# A helical minibinder on an AAA family ATPase

The starting design was a 91-residue minibinder that laid two helices against its target, an AAA family ATPase from Terriglobia, possibly just one domain of it.

Target: MAEAVIFVGLPGSGKTTYFQEHFAATHEHVSRDVQQSTAREAALIDECLRSGRSFVVDNTNATRAVRALYIRRAKAAGFRILSYFFDTPARTAIGRNNHRKDKRRIPVPAILKAAKHLEPPSLDEGIDEIETIRPEPDSDRETFTQPAS

Starting binder: MPPSPRRRRRRRLTAREQRRERRRWRRRRIRRLARELRELSREYQRQIRRLQRELRRRDDSEATREEREELRELQRQLREYKRAFRRFLDD

This is the structural model for those sequences.
């Protein structure tokens, strides 16, 4: 059965790493970072829905309103809908994001805004199954600057 | 006729219960975020003060260039976090 998998989590919460480890062999990667535009993102989803190919939406997807856009289309196409909630502390996500500044930074205020408005996924959205992913408890030991070595 | 299914381990929440649960989770998350930001700011302030004390004992030389650059970066990050926290409180 084809799956539409909706990740929910802050920038820096480990979503893309999780995709690569658990989904890359079997699921298309739908992500604003990859497609670079909303139109290309939508086109890839449409193709997956028409062809019955499973996919992961690897974006922040913080609110019910944003998730409803994917859920309605996937349900109409007969897909099973899964959600993975990356319950990462904001401190950890900010630390990881700061490490990646040389590629593309996410402003800290934007991360905090997403964290403030985050709505956990719920079965009443039409989601068939929800998995919660938590980081290791000791990840709070990350440094905010790394010396060269 | 219907089989004796495994009982609902938990009933589905009503719409009112769902809204209440979402509000509670959001309130807890906001309190956690405020605490995390305060802790982050204090950690940066401690590191800055430590470096400032170390640099006051040494001549301004090439040997301390790396530490001075680190101090500047920590100060910049602290300013960014304080600004973000102020915006967080206003929203």
């Amino acid at each position: 059965m084809a799956e539409a998998v909706i990740f929910v989590g802050l920038p820096g919460s480990g979503k893309t790493t999780y995709f690569q480890e658990h989904f890359a062999a079997t699921h298309e990667h739908v992500s604003r970072d990859v497609q670079q535009s909303t139109a290309r993102e939508a086109a890839l989803i449409d193709e997956c829905l028409r062809s019955g190919r499973s996919f992961v939406v690897d974006n922040t997807n913080a609110t019910r309103a944003v998730r409803a856009l994917y859920i309605r289309r996937a349900k109409a196409a007969g897909f099973r809908i899964l959600s993975y909630f990356f319950d990462t502390p904001a401190r950890t996500a900010i630390g990881r994001n700061n490490h990646r500044k040389d590629k593309r930074r996410i402003p800290v205020p934007a991360i905090l805004k997403a964290a403030k408005h985050l709505e956990p996924p719920s079965l009443d959205e039409g989601i068939d199954e929800i998995e919660t992913i938590r980081p290791e408890p000791d990840s709070d030991r990350e440094t905010f600057t790394q010396p060269a070595s | 006729m219907p089989p004796s299914p495994r009982r609902r381990r938990r009933r589905r929440l009503t719409a009112r219960e769902q809204r209440r649960e979402r509000r509670r989770w959001r309130r807890r998350r906001i309190r956690r975020l405020a605490r995390e930001l305060r802790e982050l700011s204090r950690e940066y302030q401690r590191q800055i003060r430590r470096l400032q004390r170390e640099l006051r004992r040494r001549d301004d030389s090439e040997a301390t260039r790396e530490e001075r650059e680190e101090l500047r970066e920590l100060q910049r990050q602290l300013r960014e976090y304080k600004r973000a926290f102020r915006r967080f409180l206003d929203d």

On helix 1, the binder's L33, L37, L40 and Y44 covered the target's A115, L112, R91 and F144, while R26 and R29 hydrogen-bonded to the target backbone at K116 and A115. On helix 2, Y81, A84 and F88 rested against the target's V108, P109, L112 and K116. Every structure and every shift in binding described here was computed, and none was checked by measurement. Each step changed the running best and was compared with it.

## The binder's N-terminal loop and target K116

Step 1, R12W, gave neither a better nor a poorer predicted binder and was set aside. Neither side chain at this loop position kept hold of the target, so the large ring had no partner.

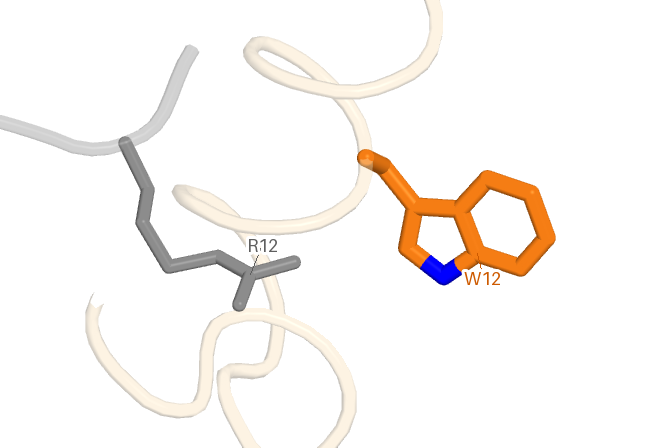
R12W, with the old binder overlaid on the new pose and no target residue near enough to draw; close-ups show old side chains in gray, new ones in orange and target residues in blue. The close-ups each come from a single predicted structure, whose polar contacts are dashed; the text goes by what most predictions agree on, which may be fewer bonds.

With I30Q in step 2, predicted binding was essentially unchanged, and isoleucine stayed. It had packed from helix 1 against the target's K116, which glutamine only grazed. The binder's F88 and D91 also lost backbone hydrogen bonds to K116, while L40 reached the target's I94, perhaps compensating.

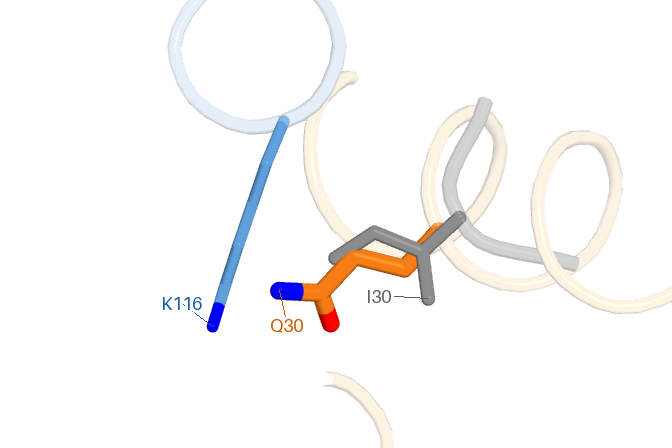
I30Q beside target K116.

## Around target N98 and F144

Step 3, Q77T on helix 2, produced a comparable predicted binder and was not kept. Glutamine had no lasting contact, and threonine merely brushed the target's N98. The pose moved, and the binder's D91 traded its hydrogen bond to K116 for a salt bridge.

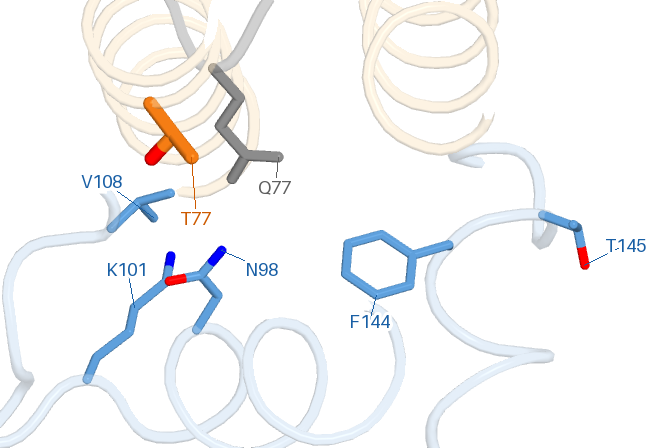
Q77T with target N98, K101, V108, F144 and T145.

Step 4 combined Q47H and E70H, and this better predicted binder became the running best. On helix 1, H47 packed against the target's F144, which glutamine had not held; position 70 on helix 2 remained free. Salt bridges also formed from binder E39 to target R91 and from binder D91 to K116. Ring against ring is a plausible source of the gain, but neither change was tested alone.

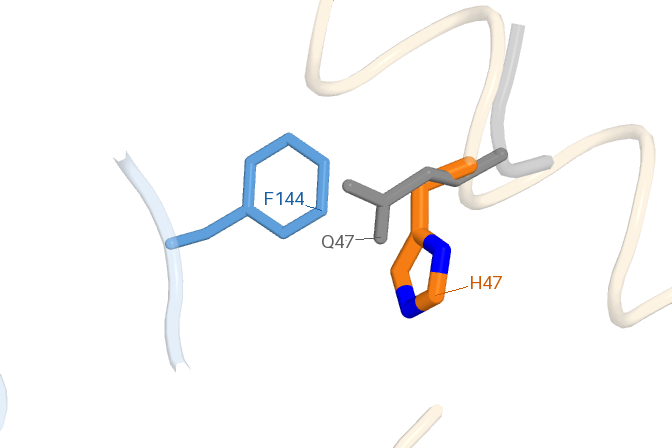
Q47H beside target F144.

E43R and H47F, in step 5, left predicted binding about level and were dropped. Arginine replaced a salt bridge to the target's R91 with a like-charge encounter, and both positions let go of F144. The contacts do not explain why this cost so little.

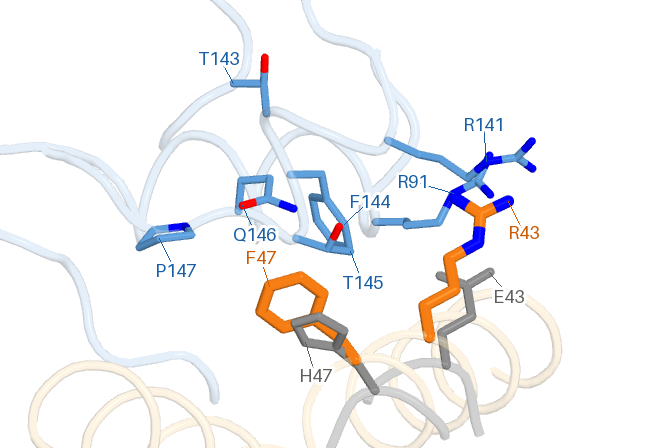
E43R and H47F with target R91, R141 and T143 through P147.

## Along helix 1

Step 6 paired I30Y with D91Q, made a poorer predicted binder and was discarded. I30 had lightly touched the target's K116, and D91, in the binder's tail, had paired with its charge. No reliable pose emerged, so crowding by tyrosine and loss of the acid are only possible causes.

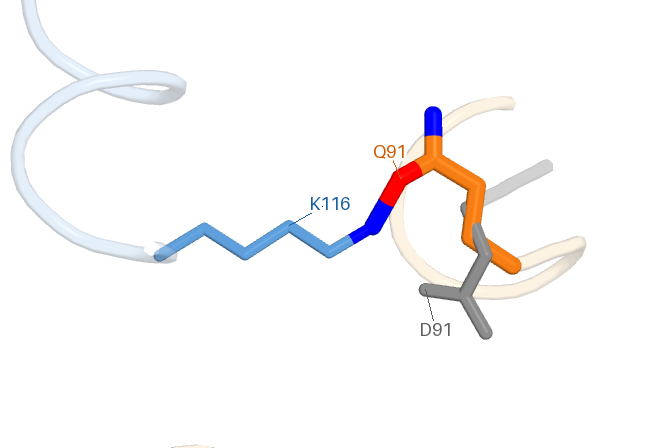
D91Q near target K116.

A far poorer predicted binder came from L33Q, E36F, L37A and E43D in step 7, and none was retained. The leucines had covered the target's A115 and L112, E36 had skimmed P89 through R91, and E43 had engaged R91 and F144. The new pose was uncertain. Making one leucine polar and shrinking the other may have weakened the hydrophobic center, though blame cannot be assigned.

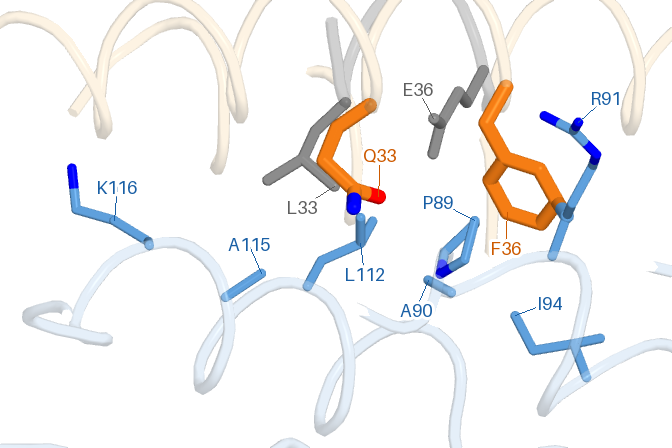
E36F and L33Q with target P89, A90, R91, I94, L112, A115 and K116.

Step 8, R22V, gave a poorer predicted binder, so arginine remained. It had packed against the target's R64 despite their shared charge, whereas valine made no stable contact. The binder's R29 also lost the target's L118, and E39 lost its salt bridge. Reach apparently mattered more than repulsion here.

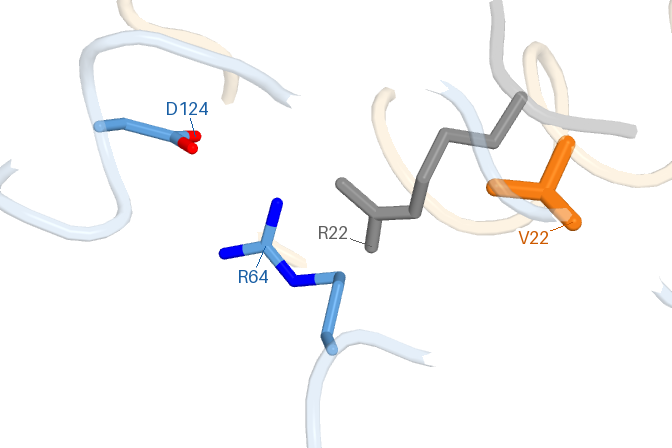
R22V with target R64 and D124.

## Helix 2 and the surface around target V108

Y81F, in step 9, yielded a better predicted binder and was carried forward. Tyrosine had packed on the target's I94 and V108 and hydrogen-bonded to N98; phenylalanine touched the first two only lightly. The binder's L40 gained F144 as E43 and H47 lost it. A ring without a hydroxyl may suit these nonpolar neighbors, but the contacts do not clearly explain the gain.

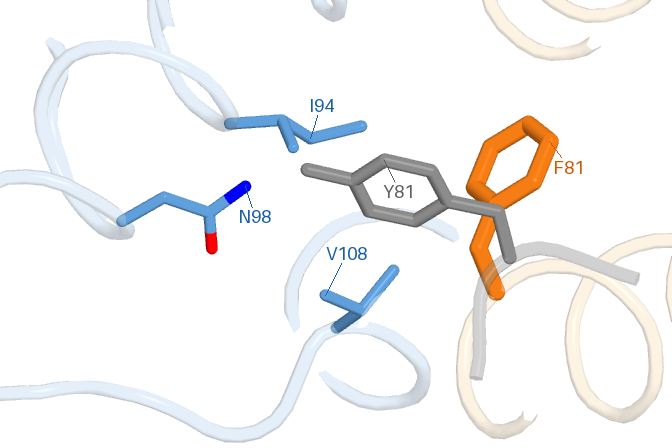
Y81F with target I94, N98 and V108.

Step 10 brought E66M and E80F, giving a poorer predicted binder that was not kept. Position 66 stayed clear of the target. E80 had hydrogen-bonded to the backbone of the target's V108 and packed on V108 and P109. Phenylalanine, unable to make that bond, retained only P109.

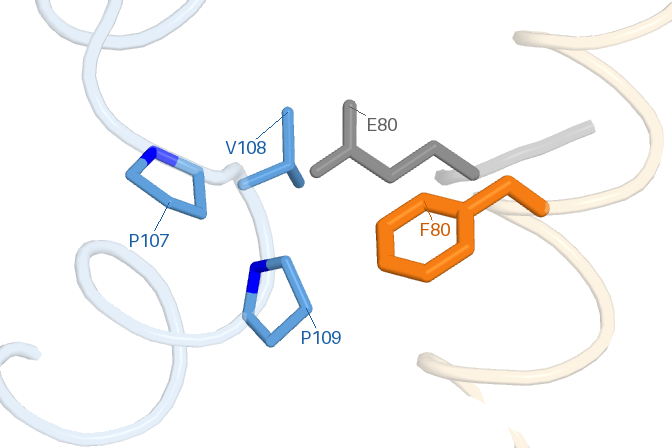
E80F with target P107, V108 and P109.

In step 11, R26E with E80W made a much poorer predicted binder and was abandoned. The original side chains had hydrogen-bonded to the target backbone at K116 and V108, respectively. No trustworthy pose was found, but glutamate cannot donate a hydrogen bond as arginine does, nor can tryptophan accept one as glutamate does.

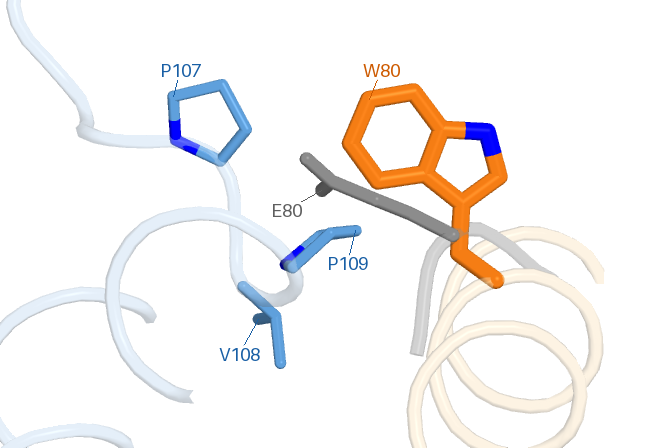
E80W near target P107, V108 and P109.

Step 12 introduced S4D, R28E, L74T and Q77N, and the result, a better predicted binder, became the running best. Only position 77 touched the target, with asparagine packing on N98 where glutamine had just grazed it. Elsewhere, the binder's H47 regained F144, R87 reached P109, and E36 bonded to the backbone of target R91. The changes also lowered the binder's strong positive charge, which might help against a site rich in arginine and lysine. None could be credited individually.

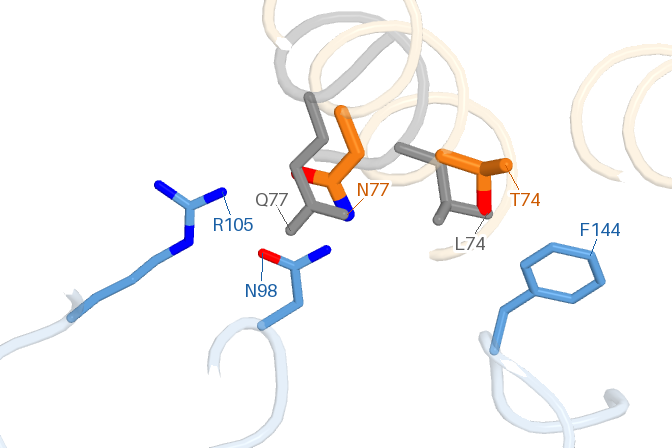
Q77N and L74T with target N98, R105 and F144.

## Target A115 through D124

Step 13, R29Y on helix 1, gave a far poorer predicted binder and was rejected. Arginine had hydrogen-bonded to the target backbone at A115 and L118. Tyrosine packed on both but bonded only to A115, and the binder's F81 and R87 lost I94 and P109. Arginine's ability to bridge backbone oxygens probably mattered more than added packing.

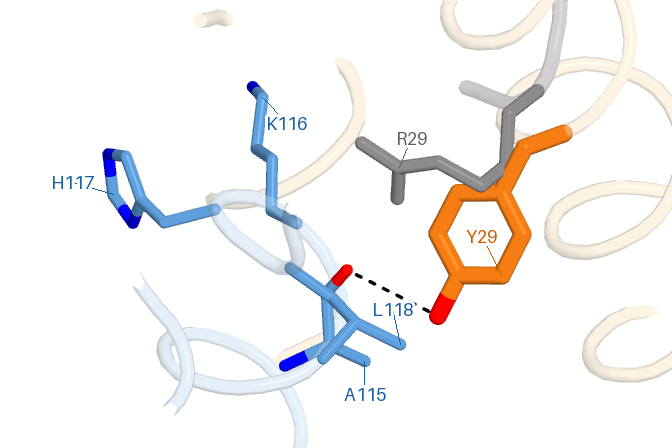
R29Y with target A115 through L118.

Q18R together with R29Y, in step 14, was likewise a much poorer predicted binder and went no further. On helix 1, R18 turned a faint contact with the target's D124 into a salt bridge. Y29 again missed the L118 backbone, and the new charge pair evidently could not make up for the tyrosine.

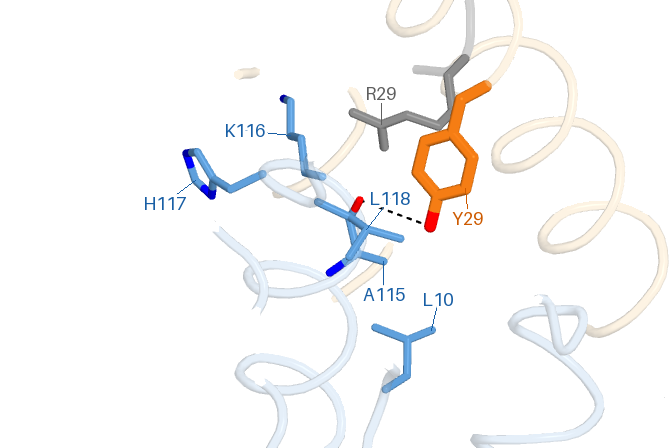
R29Y with target L10 and A115 through L118.

## Target R105 through K113

Step 15, E67F with E80V, produced a poorer predicted binder and was dropped. Position 67 on helix 2 had no partner before or after. Valine still packed on the target's V108 but gave up glutamate's backbone hydrogen bond and its salt bridge with R105, suggesting that packing alone was insufficient.

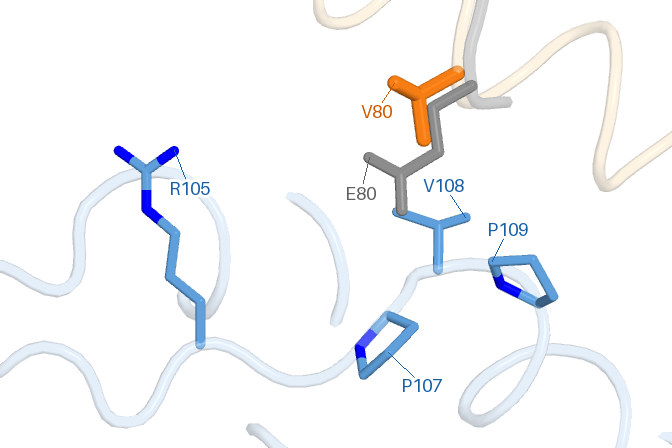
E80V with target R105, P107, V108 and P109.

R22A and E80A made step 16 a far poorer predicted binder, and both were discarded. R22 had touched the target's R64 and, in this running best, formed a salt bridge with D124; E80 had held R105 and V108. Neither alanine reached the target. Every replacement of E80 fared badly, although each came with another change.

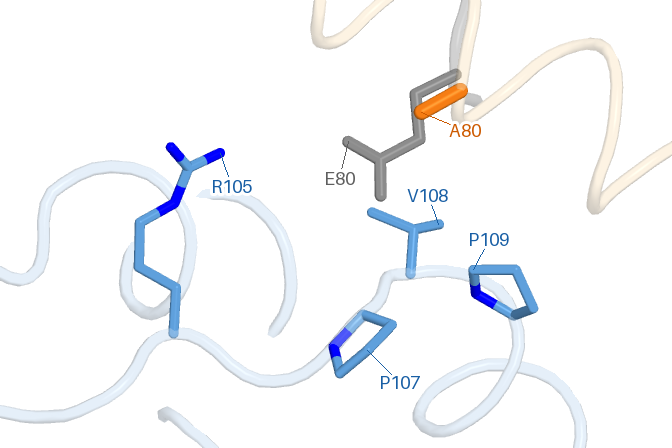
E80A with target R105, P107, V108 and P109.

With R87W in step 17, the design was a poorer predicted binder, so arginine stayed on helix 2. Arginine had packed on the target's P109, while tryptophan lay against K113 instead. The rigid ring may have been unable to follow the flexible chain's path.

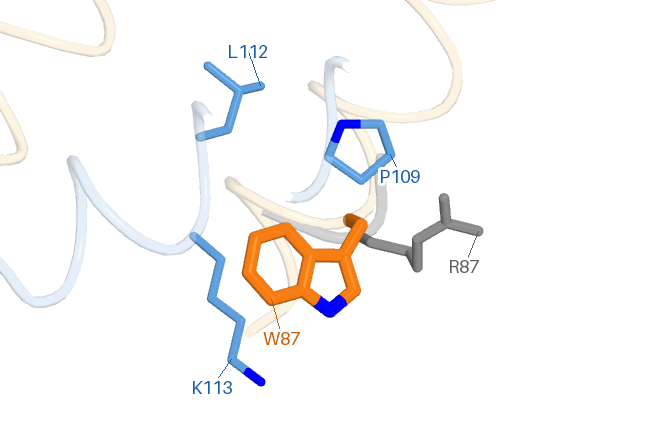
R87W with target P109, L112 and K113.

## Between target R91 and F144

Step 18, E43A with E66D, gave a better predicted binder and was kept. Alanine surrendered the salt bridge to the target's R91 but packed on F144, and the binder's R46 gained a salt bridge with D140. Position 66 still touched nothing. The smaller residue at 43 may have let helix 1 settle closer, although its effect was not isolated.

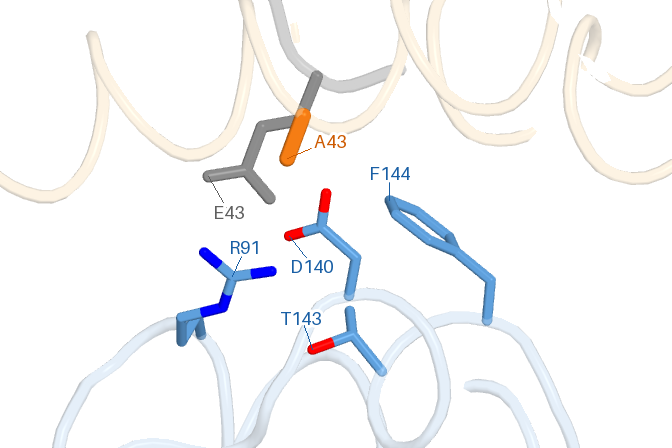
E43A with target R91, D140, T143 and F144.

## What this target wants

The best design overall carried S4D, R28E, E43A, Q47H, E66D, E70H, L74T, Q77N and Y81F. It was a far better predicted binder than the start, with a confidently modelled interface.

Final binder: MPPDPRRRRRRRLTAREQRRERRRWRRERIRRLARELRELSRAYQRHIRRLQRELRRRDDSEATRDEREHLRETQRNLREFKRAFRRFLDD

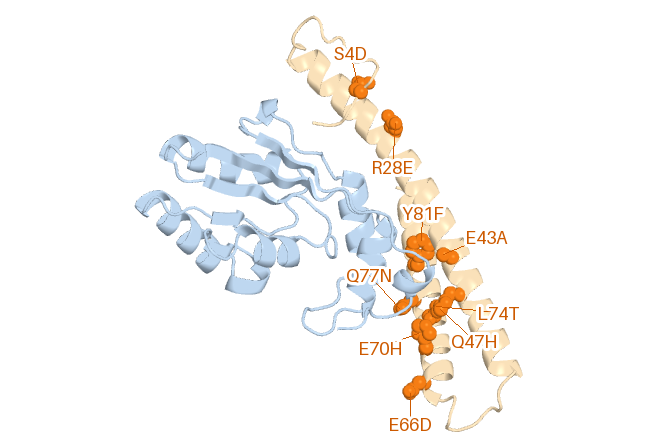
The final complex, with the target in pale blue, the binder in pale orange and side chains that differ from the start as orange spheres.

The predictions favored a hydrophobic center, with binder L33, L37, A84 and F88 over target L112 and A115, and F81 against I94. Around target F144 they favored a small residue at 43 and rings at 44 and 47, with binder R46 pairing with D140 and H70 bonding to the F144 backbone.

At the edges they favored long, charged side chains: binder R22 against target R64, R26 and R29 at the K116–L118 stretch, R87 on P109, and E80 holding both R105 and the V108 backbone. The single changes argued against valine at 22, tyrosine at 29 and tryptophan at 87. The combined changes suggested, less firmly, avoiding nonpolar residues at 80 and smaller or polar replacements for the central leucines.